The target is an ester cyclase from Actinomycetes.

Target sequence: MARLVRAGELEVSGEDQAEAATYFDTEKFRFHGADGFESDFAGLTAYFASVREAFDDRAIRRGIVVAEDDHLACQTWIEGTFAREFTQSPVGPLPPNGKRVVFDLINIFRFDDRGRLVEEWVRNDSRSLLRQLGAEGS

Starting binder sequence: SEEERARAGLLFDAAVEAFEILRSEGKAASGRLRREEPVRDGDLVSAKVILTYRPPATGEEKRKTFTVTLRVSDLRRQ

Modelled complex:
């Protein structure tokens, strides 16, 4: 759990990306995002770069955690102030609206026998997120 | 694969139910899940889930059992 919390903080802040990569099997890692988004480690890295480019005052928090074998599911909130264009939003590039946005997520993580991240799934409330981004009904 | 997507979907559904139980009944920050072998009936996949946790107020281990069901075809929709 502590390594997972640290990895998420580094990805959201953008600091120490070499350390962040050590928590993954970067060759095998697969990401299954909301709304059909699929990527490898490089794609996830690019996605977080787009989040850092679009949002100021970013933070990540975890909530309740449940574990089963090599899987871990947790509640996650990523928040930030929508200050610049969000190129990789769920609907493509979106102009900023200056509002505080909260990504309200459920993550499932799968680990290898060395404790490295090898797979991740995400669900969110897409309607709520799009409303916060100013894109609902578009 | 379809089987992998179904297993992930069942785990999501199990986690959502577990979060509600942990928040409302035990106010526990964590728990462990054990899913029994899923049963497939056509497009439906179901699994019995056992949630084990310790409410901080009592420190005693508790268990809750519930069933999660999903439609496999829904996992492929875009």
């Amino acid at each position: 759990m502590a390594r997972l919390v640290r990895a998420g903080e580094l990805e959201v802040s953008g600091e120490d990306q070499a350390e962040a990569a050590t928590y993954f099997d970067t060759e095998k890692f697969r990401f299954h995002g909301a709304d059909g988004f699929e990527s490898d480690f490089a794609g996830l890295t690019a996605y977080f770069a787009s989040v850092r480019e679009a949002f100021d005052d970013r933070a990540i928090r975890r909530g309740i955690v449940v574990a089963e074998d090599d899987h871990l599911a947790c509640q996650t909130w990523i928040e930030g102030t929508f200050a610049r264009e969000f190129t990789q939003s769920p609907v493509g590039p979106l102009p900023p609206n200056g509002k505080r946005v909260v990504f309200d997520l459920i993550n499932i993580f799968r680990f290898d026998d060395r404790g490295r991240l090898v797979e991740e799934w995400v669900r969110n409330d897409s309607r709520s997120l799009l409303r916060q981004l100013g894109a609902e009904g578009s | 694969s379809e089987e992998e997507r179904a297993r992930a979907g069942l785990l999501f559904d199990a986690a959502v139910e577990a979060f509600e139980i942990l928040r409302s009944e035990g106010k526990a920050a964590s728990g462990r899940l054990r899913r029994e072998e899923p049963v497939r009936d056509g497009d439906l996949v179901s699994a019995k889930v056992i949630l084990t946790y310790r409410p901080p107020a009592t420190g005693e281990e508790k268990r809750k059992t519930f069933t999660v069901t999903l439609r496999v075809s829904d996992l492929r929709r875009q």

All structures and binding outcomes described here are predictions, with no experimental measurements behind them.

## Mutant 1: F19→H

The binder substitution F19→H was expected to reduce affinity greatly relative to the template, the best design so far (here, the starting sequence). From the first helix, F19 had rested against target residues I64, V66, A73, C74, Q75 and I106. The mutant could not be placed reliably on the target, but the smaller, more polar histidine was probably a poor match for this largely hydrophobic patch.

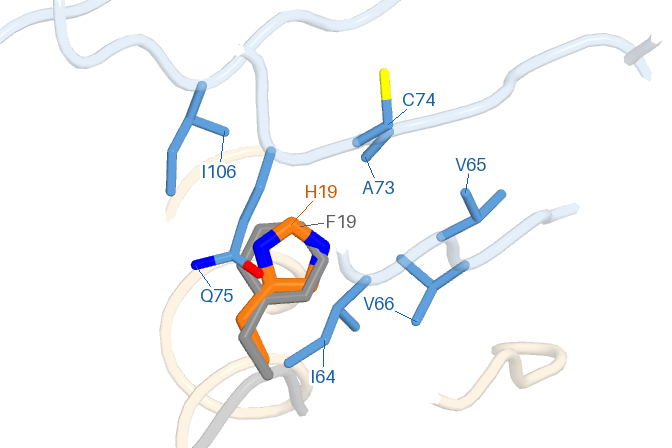
F19→H, with the old side chain in gray, the new one in orange and target residues, including I64, V66 and I106, in blue. These views use one predicted model apiece and draw its polar contacts as dashes; the description keeps to bonds found in a majority of the models.

## Mutant 2: F12→L and F19→W

With F12→L and F19→W together, predicted binding was sharply reduced. F12, also on the first helix, had contacted target I106, I108, W121, V122 and R123. No dependable binding position emerged for the mutant. Leucine may have underfilled one site, or tryptophan overfilled the other, but their effects could not be separated.

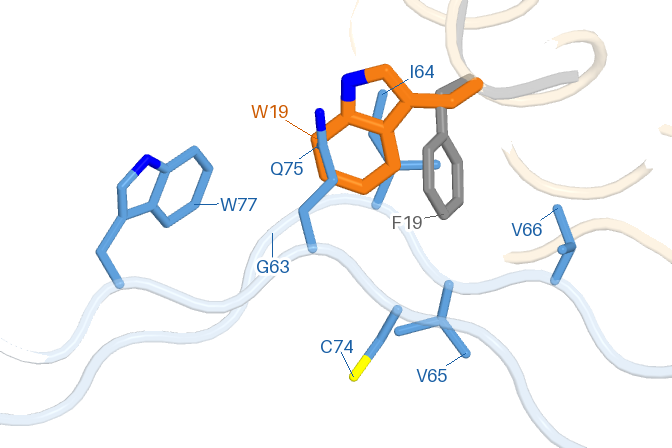
F19→W, overlaid on the template's pose, near target I64, V66, Q75 and W77.

## Mutant 3: L33→S

L33→S was predicted to be highly damaging. In the binder's first strand, L33 had covered target V66 with its side chain and formed a backbone hydrogen bond with target A67. The mutant's placement was uncertain. Since serine can make the same backbone bond, the loss of hydrophobic surface was the likelier cause.

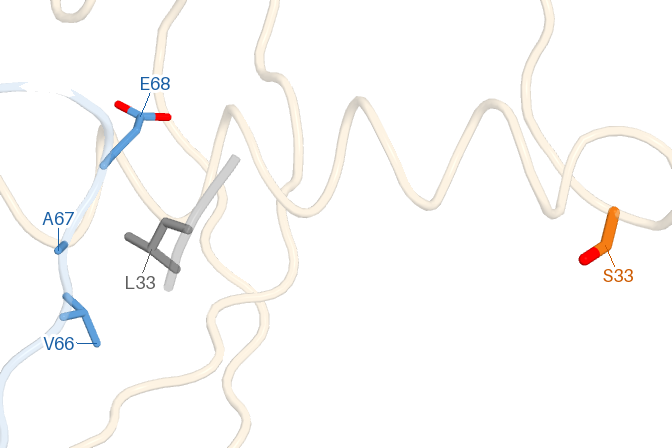
L33→S, overlaid on the template's pose, beside target V66, A67 and E68.

## Mutant 4: F19→Y

The F19→Y mutant was predicted to bind much more weakly. Tyrosine retained contact with target I64, V66, Q75 and I106, but hydrogen bonds to the backbone of target A73 and C74 replaced the packing there. These bonds may not have repaid the cost of stripping water from a hydroxyl group and fitting it into a snug site.

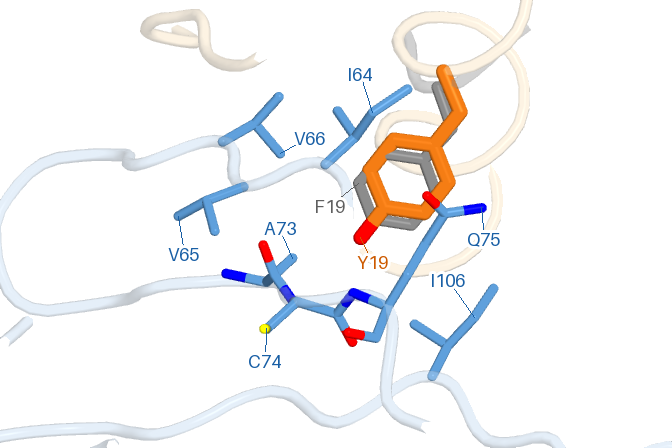
F19→Y among target I64, V66, A73, C74, Q75 and I106.

## Mutant 5: F19→L

F19→L was expected to reduce affinity substantially. Leucine still reached target I64, Q75 and I106, but lost V66, A73 and C74. Hydrophobicity alone therefore seemed insufficient, and the site apparently needed the reach of the flat phenyl ring.

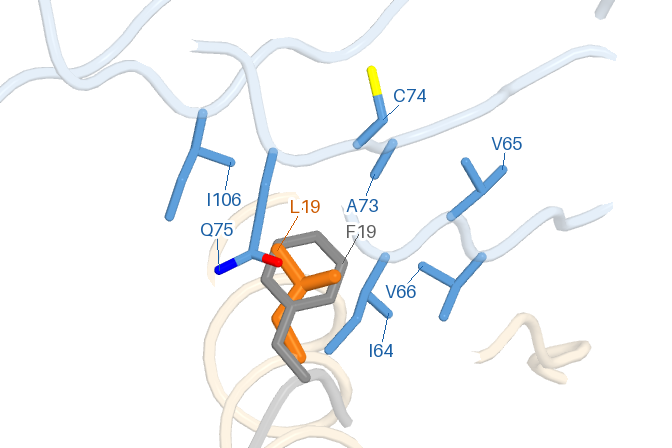
F19→L with target I64, V66, A73, C74, Q75 and I106.

## Mutant 6: A15→Y

Predicted binding was greatly reduced by A15→Y. This helical alanine had only grazed target V66 and A73, whereas tyrosine lay against V66, A73 and I108 and hydrogen-bonded to target E68. Binder L33 also gained contact with E68, while binder A8 lost target W121. The added contacts did not explain the result, although the loss at A8 hinted that the bulky ring had displaced the helix.

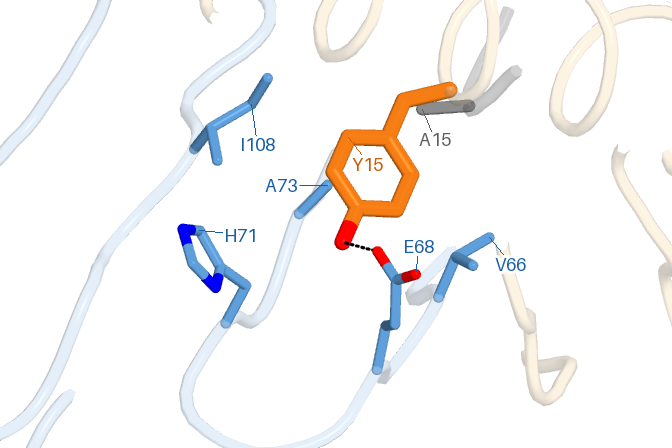
A15→Y near target V66, E68, A73 and I108.

## Mutant 7: F12→D

F12→D was predicted to be severely damaging. It removed the ring that had spanned target I106, I108 and W121 through R123, and no trustworthy complex was obtained. Aspartate could in principle pair with target R123, but a short, charged side chain probably could not stand in for phenylalanine on so nonpolar a surface.

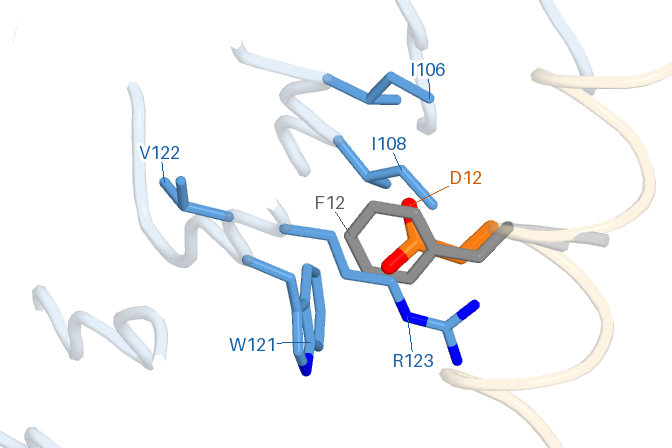
F12→D, superimposed on the template's pose, with target I106, I108, W121 and R123.

## Mutant 8: S30→T and R32→W

A mutant combining S30→T and R32→W in the first strand was predicted to bind more weakly. Threonine made less contact with target V65 than serine had, and tryptophan, like arginine, only skimmed target A67. Binder A8 also lost target W121. The larger side chains thus added no packing, though neither could be blamed individually.

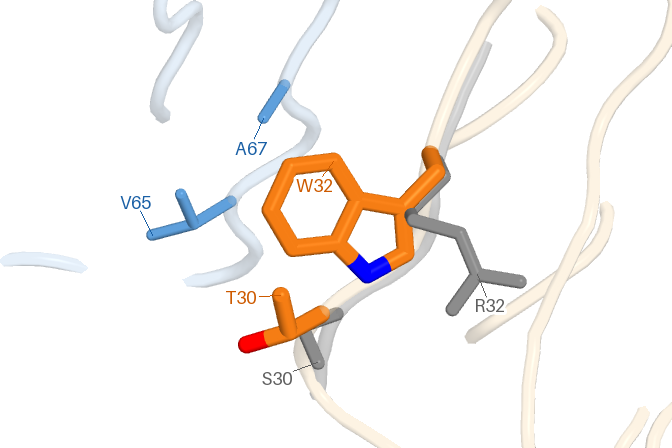
S30→T and R32→W beside target V65 and A67.

## Mutant 9: R32→Y

R32→Y was expected to reduce affinity. Tyrosine settled against target A67, which arginine had scarcely reached, so the contacts offered no explanation. This position may simply suit a flexible, charged residue better than an aromatic one.

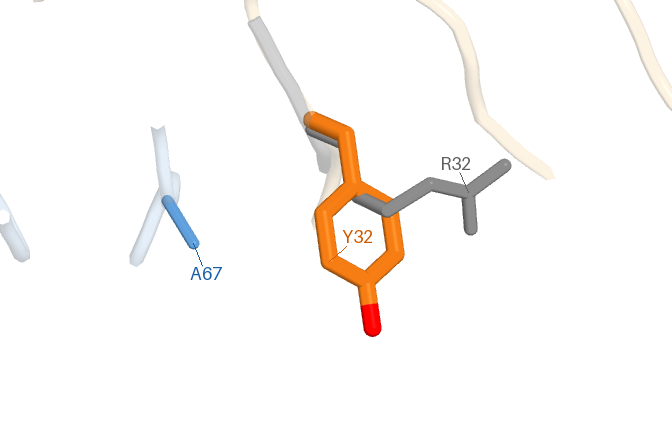
R32→Y next to target A67.

## Mutant 10: A18→L

With A18→L, predicted binding was strongly reduced. A18, on the first helix, had made only glancing contact with target V66, and the mutant had no reliable placement. There may have been too little room for leucine, either against the target or within the binder's own fold.

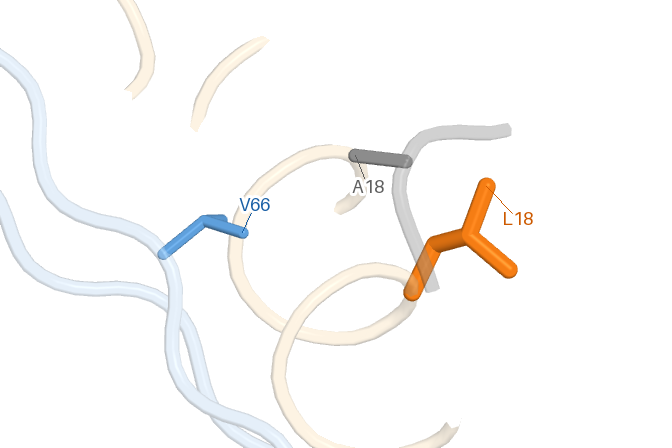
A18→L, overlaid on the template's pose, near target V66.

## Mutant 11: E4→R and S30→F

Together, E4→R and S30→F were expected to enhance affinity, and this mutant became the template. E4, early in the first helix, had lacked a stable target partner. Arginine formed a salt bridge with target E119, despite lying near the positively charged target R110. On the strand, F30 kept serine's contact with target V65 and added A67, while binder L33 gained target E68. Either charge pairing or broader packing could have contributed.

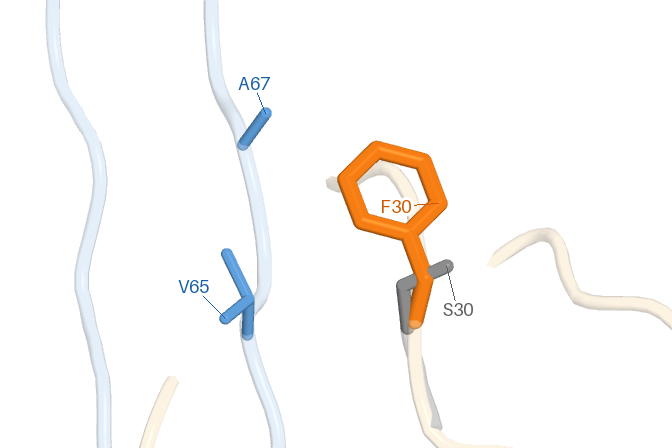
S30→F beside target V65 and A67.

## Mutant 12: A8→I

A8→I was predicted to be advantageous and was carried forward in the template with R4 and F30. Both alanine and isoleucine met target W121 from the first helix, but the larger side chain plausibly covered the indole ring more fully. Elsewhere, contact with target E68 passed from binder L33 to binder L11.

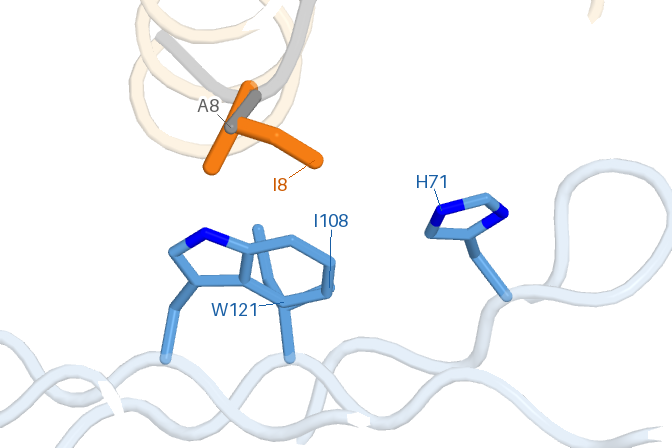
A8→I with target H71, I108 and W121.

## Mutant 13: F30→A

After F30→A, predicted binding was essentially unchanged, and the template kept F30. Alanine lost target A67 and only brushed target V65, so the ring's contacts appeared dispensable. This suggested that E4→R had mattered more in mutant 11, although that substitution was never tested alone.

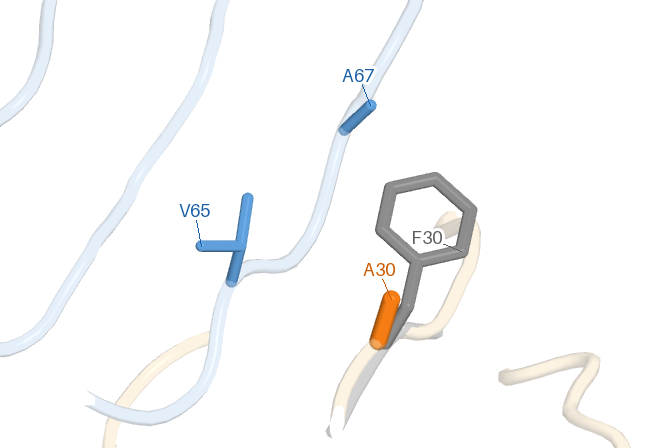
F30→A beside target V65 and A67.

## Mutant 14: F19→L and A28→R

The mutant carrying F19→L and A28→R was predicted to bind far more weakly. Leucine again lost target V66, A73 and C74. In a binder loop, A28 had lightly touched target I64, and arginine found no lasting partner. Given mutant 5, F19→L was probably enough to account for the decline.

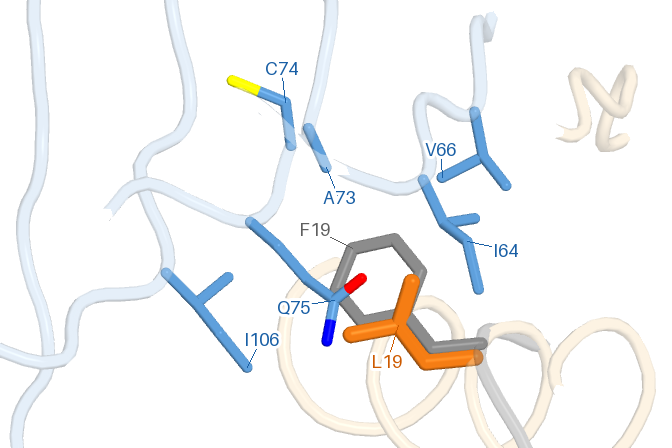
F19→L among target I64, V66, A73, C74, Q75 and I106.

## Mutant 15: R77→K

R77→K was predicted to be tolerated, with no clear gain, so the template stayed as it was. Neither residue made persistent target contact from this loop near the binder's C terminus, and the positive charge was conserved.

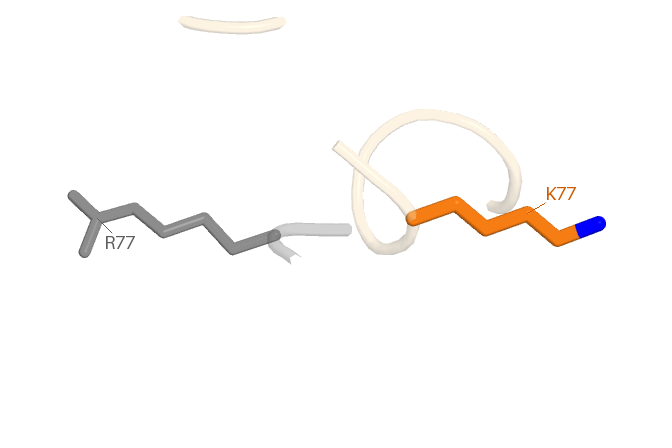
R77→K, with the template overlaid on the mutant's pose and no target residue close enough to be drawn.

## Mutant 16: L33→E

Predicted binding was reduced by L33→E. Glutamate preserved the contact with target V66 and the backbone bond to A67, but also lay against target E68, bringing two negative charges together. Binder L11 lost its contact with E68. Repulsion was a plausible cause, and, as with serine, a polar residue seemed a poorer cover for V66.

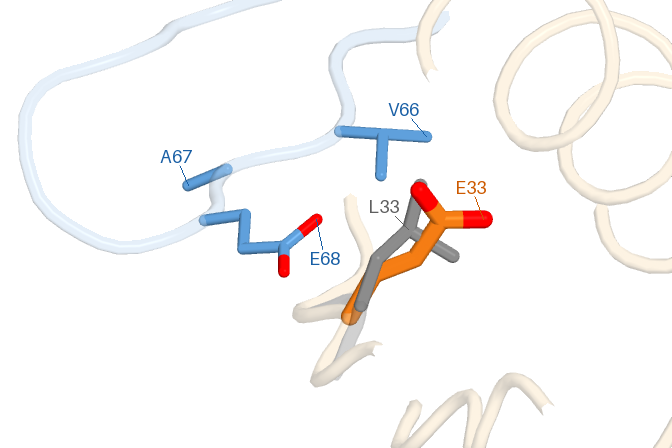
L33→E beside target V66, A67 and E68.

## Mutant 17: L11→F and A18→L

The pairing of L11→F with A18→L was predicted to be very damaging. On the first helix, L11 had contacted target E68, H71 and I108, while A18 had just reached V66. The mutant's contacts could not be assigned with confidence. Because A18→L alone had sharply reduced predicted binding, the effect of L11→F remained unknown.

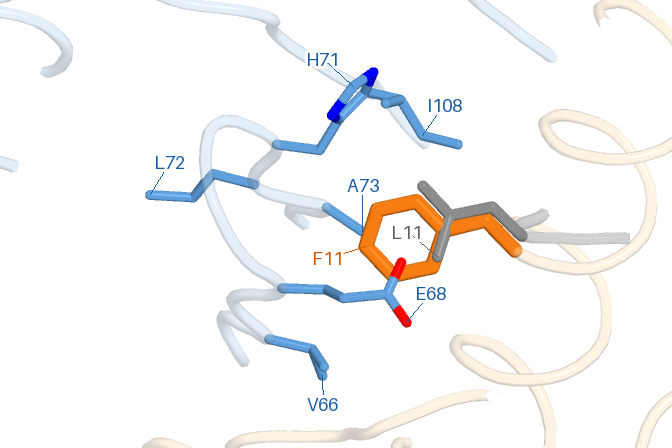
L11→F near target E68, H71 and I108.

## The resulting design

The best design was mutant 12, which carried E4→R, A8→I and S30→F. It had a confidently modelled interface and was predicted to bind much more tightly than the starting binder.

Final binder sequence: SEERRARIGLLFDAAVEAFEILRSEGKAAFGRLRREEPVRDGDLVSAKVILTYRPPATGEEKRKTFTVTLRVSDLRRQ

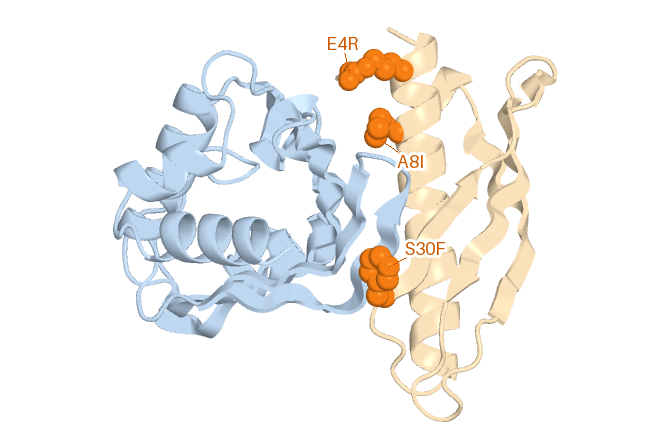
The final complex, with the target in pale blue, the binder in pale orange and side chains that differ from the start as orange spheres.

The predictions favored a binder that laid a hydrophobic helix face across the target's strands. Phenylalanines at binder positions 12 and 19 anchored this face, supported by the aliphatic I8, L11 and L22. Alongside it, the backbone of binder A29, G31 and L33 paired with target V65 and A67, and leucine was preferred at position 33 to cover target V66. Binder R4, D13 and R35 formed salt bridges with target E119, R123 and E68, respectively, although their individual contributions were not tested.

Binder position 30 accepted either a large or a small nonpolar residue, and position 77 either arginine or lysine. The predictions disfavored smaller or more polar replacements for F19, aspartate at position 12, bulky residues in place of A15 or A18, polar residues at position 33, and tyrosine (possibly also tryptophan) at position 32. The clearest predicted gain from extra hydrophobic bulk came at binder position 8, against target W121.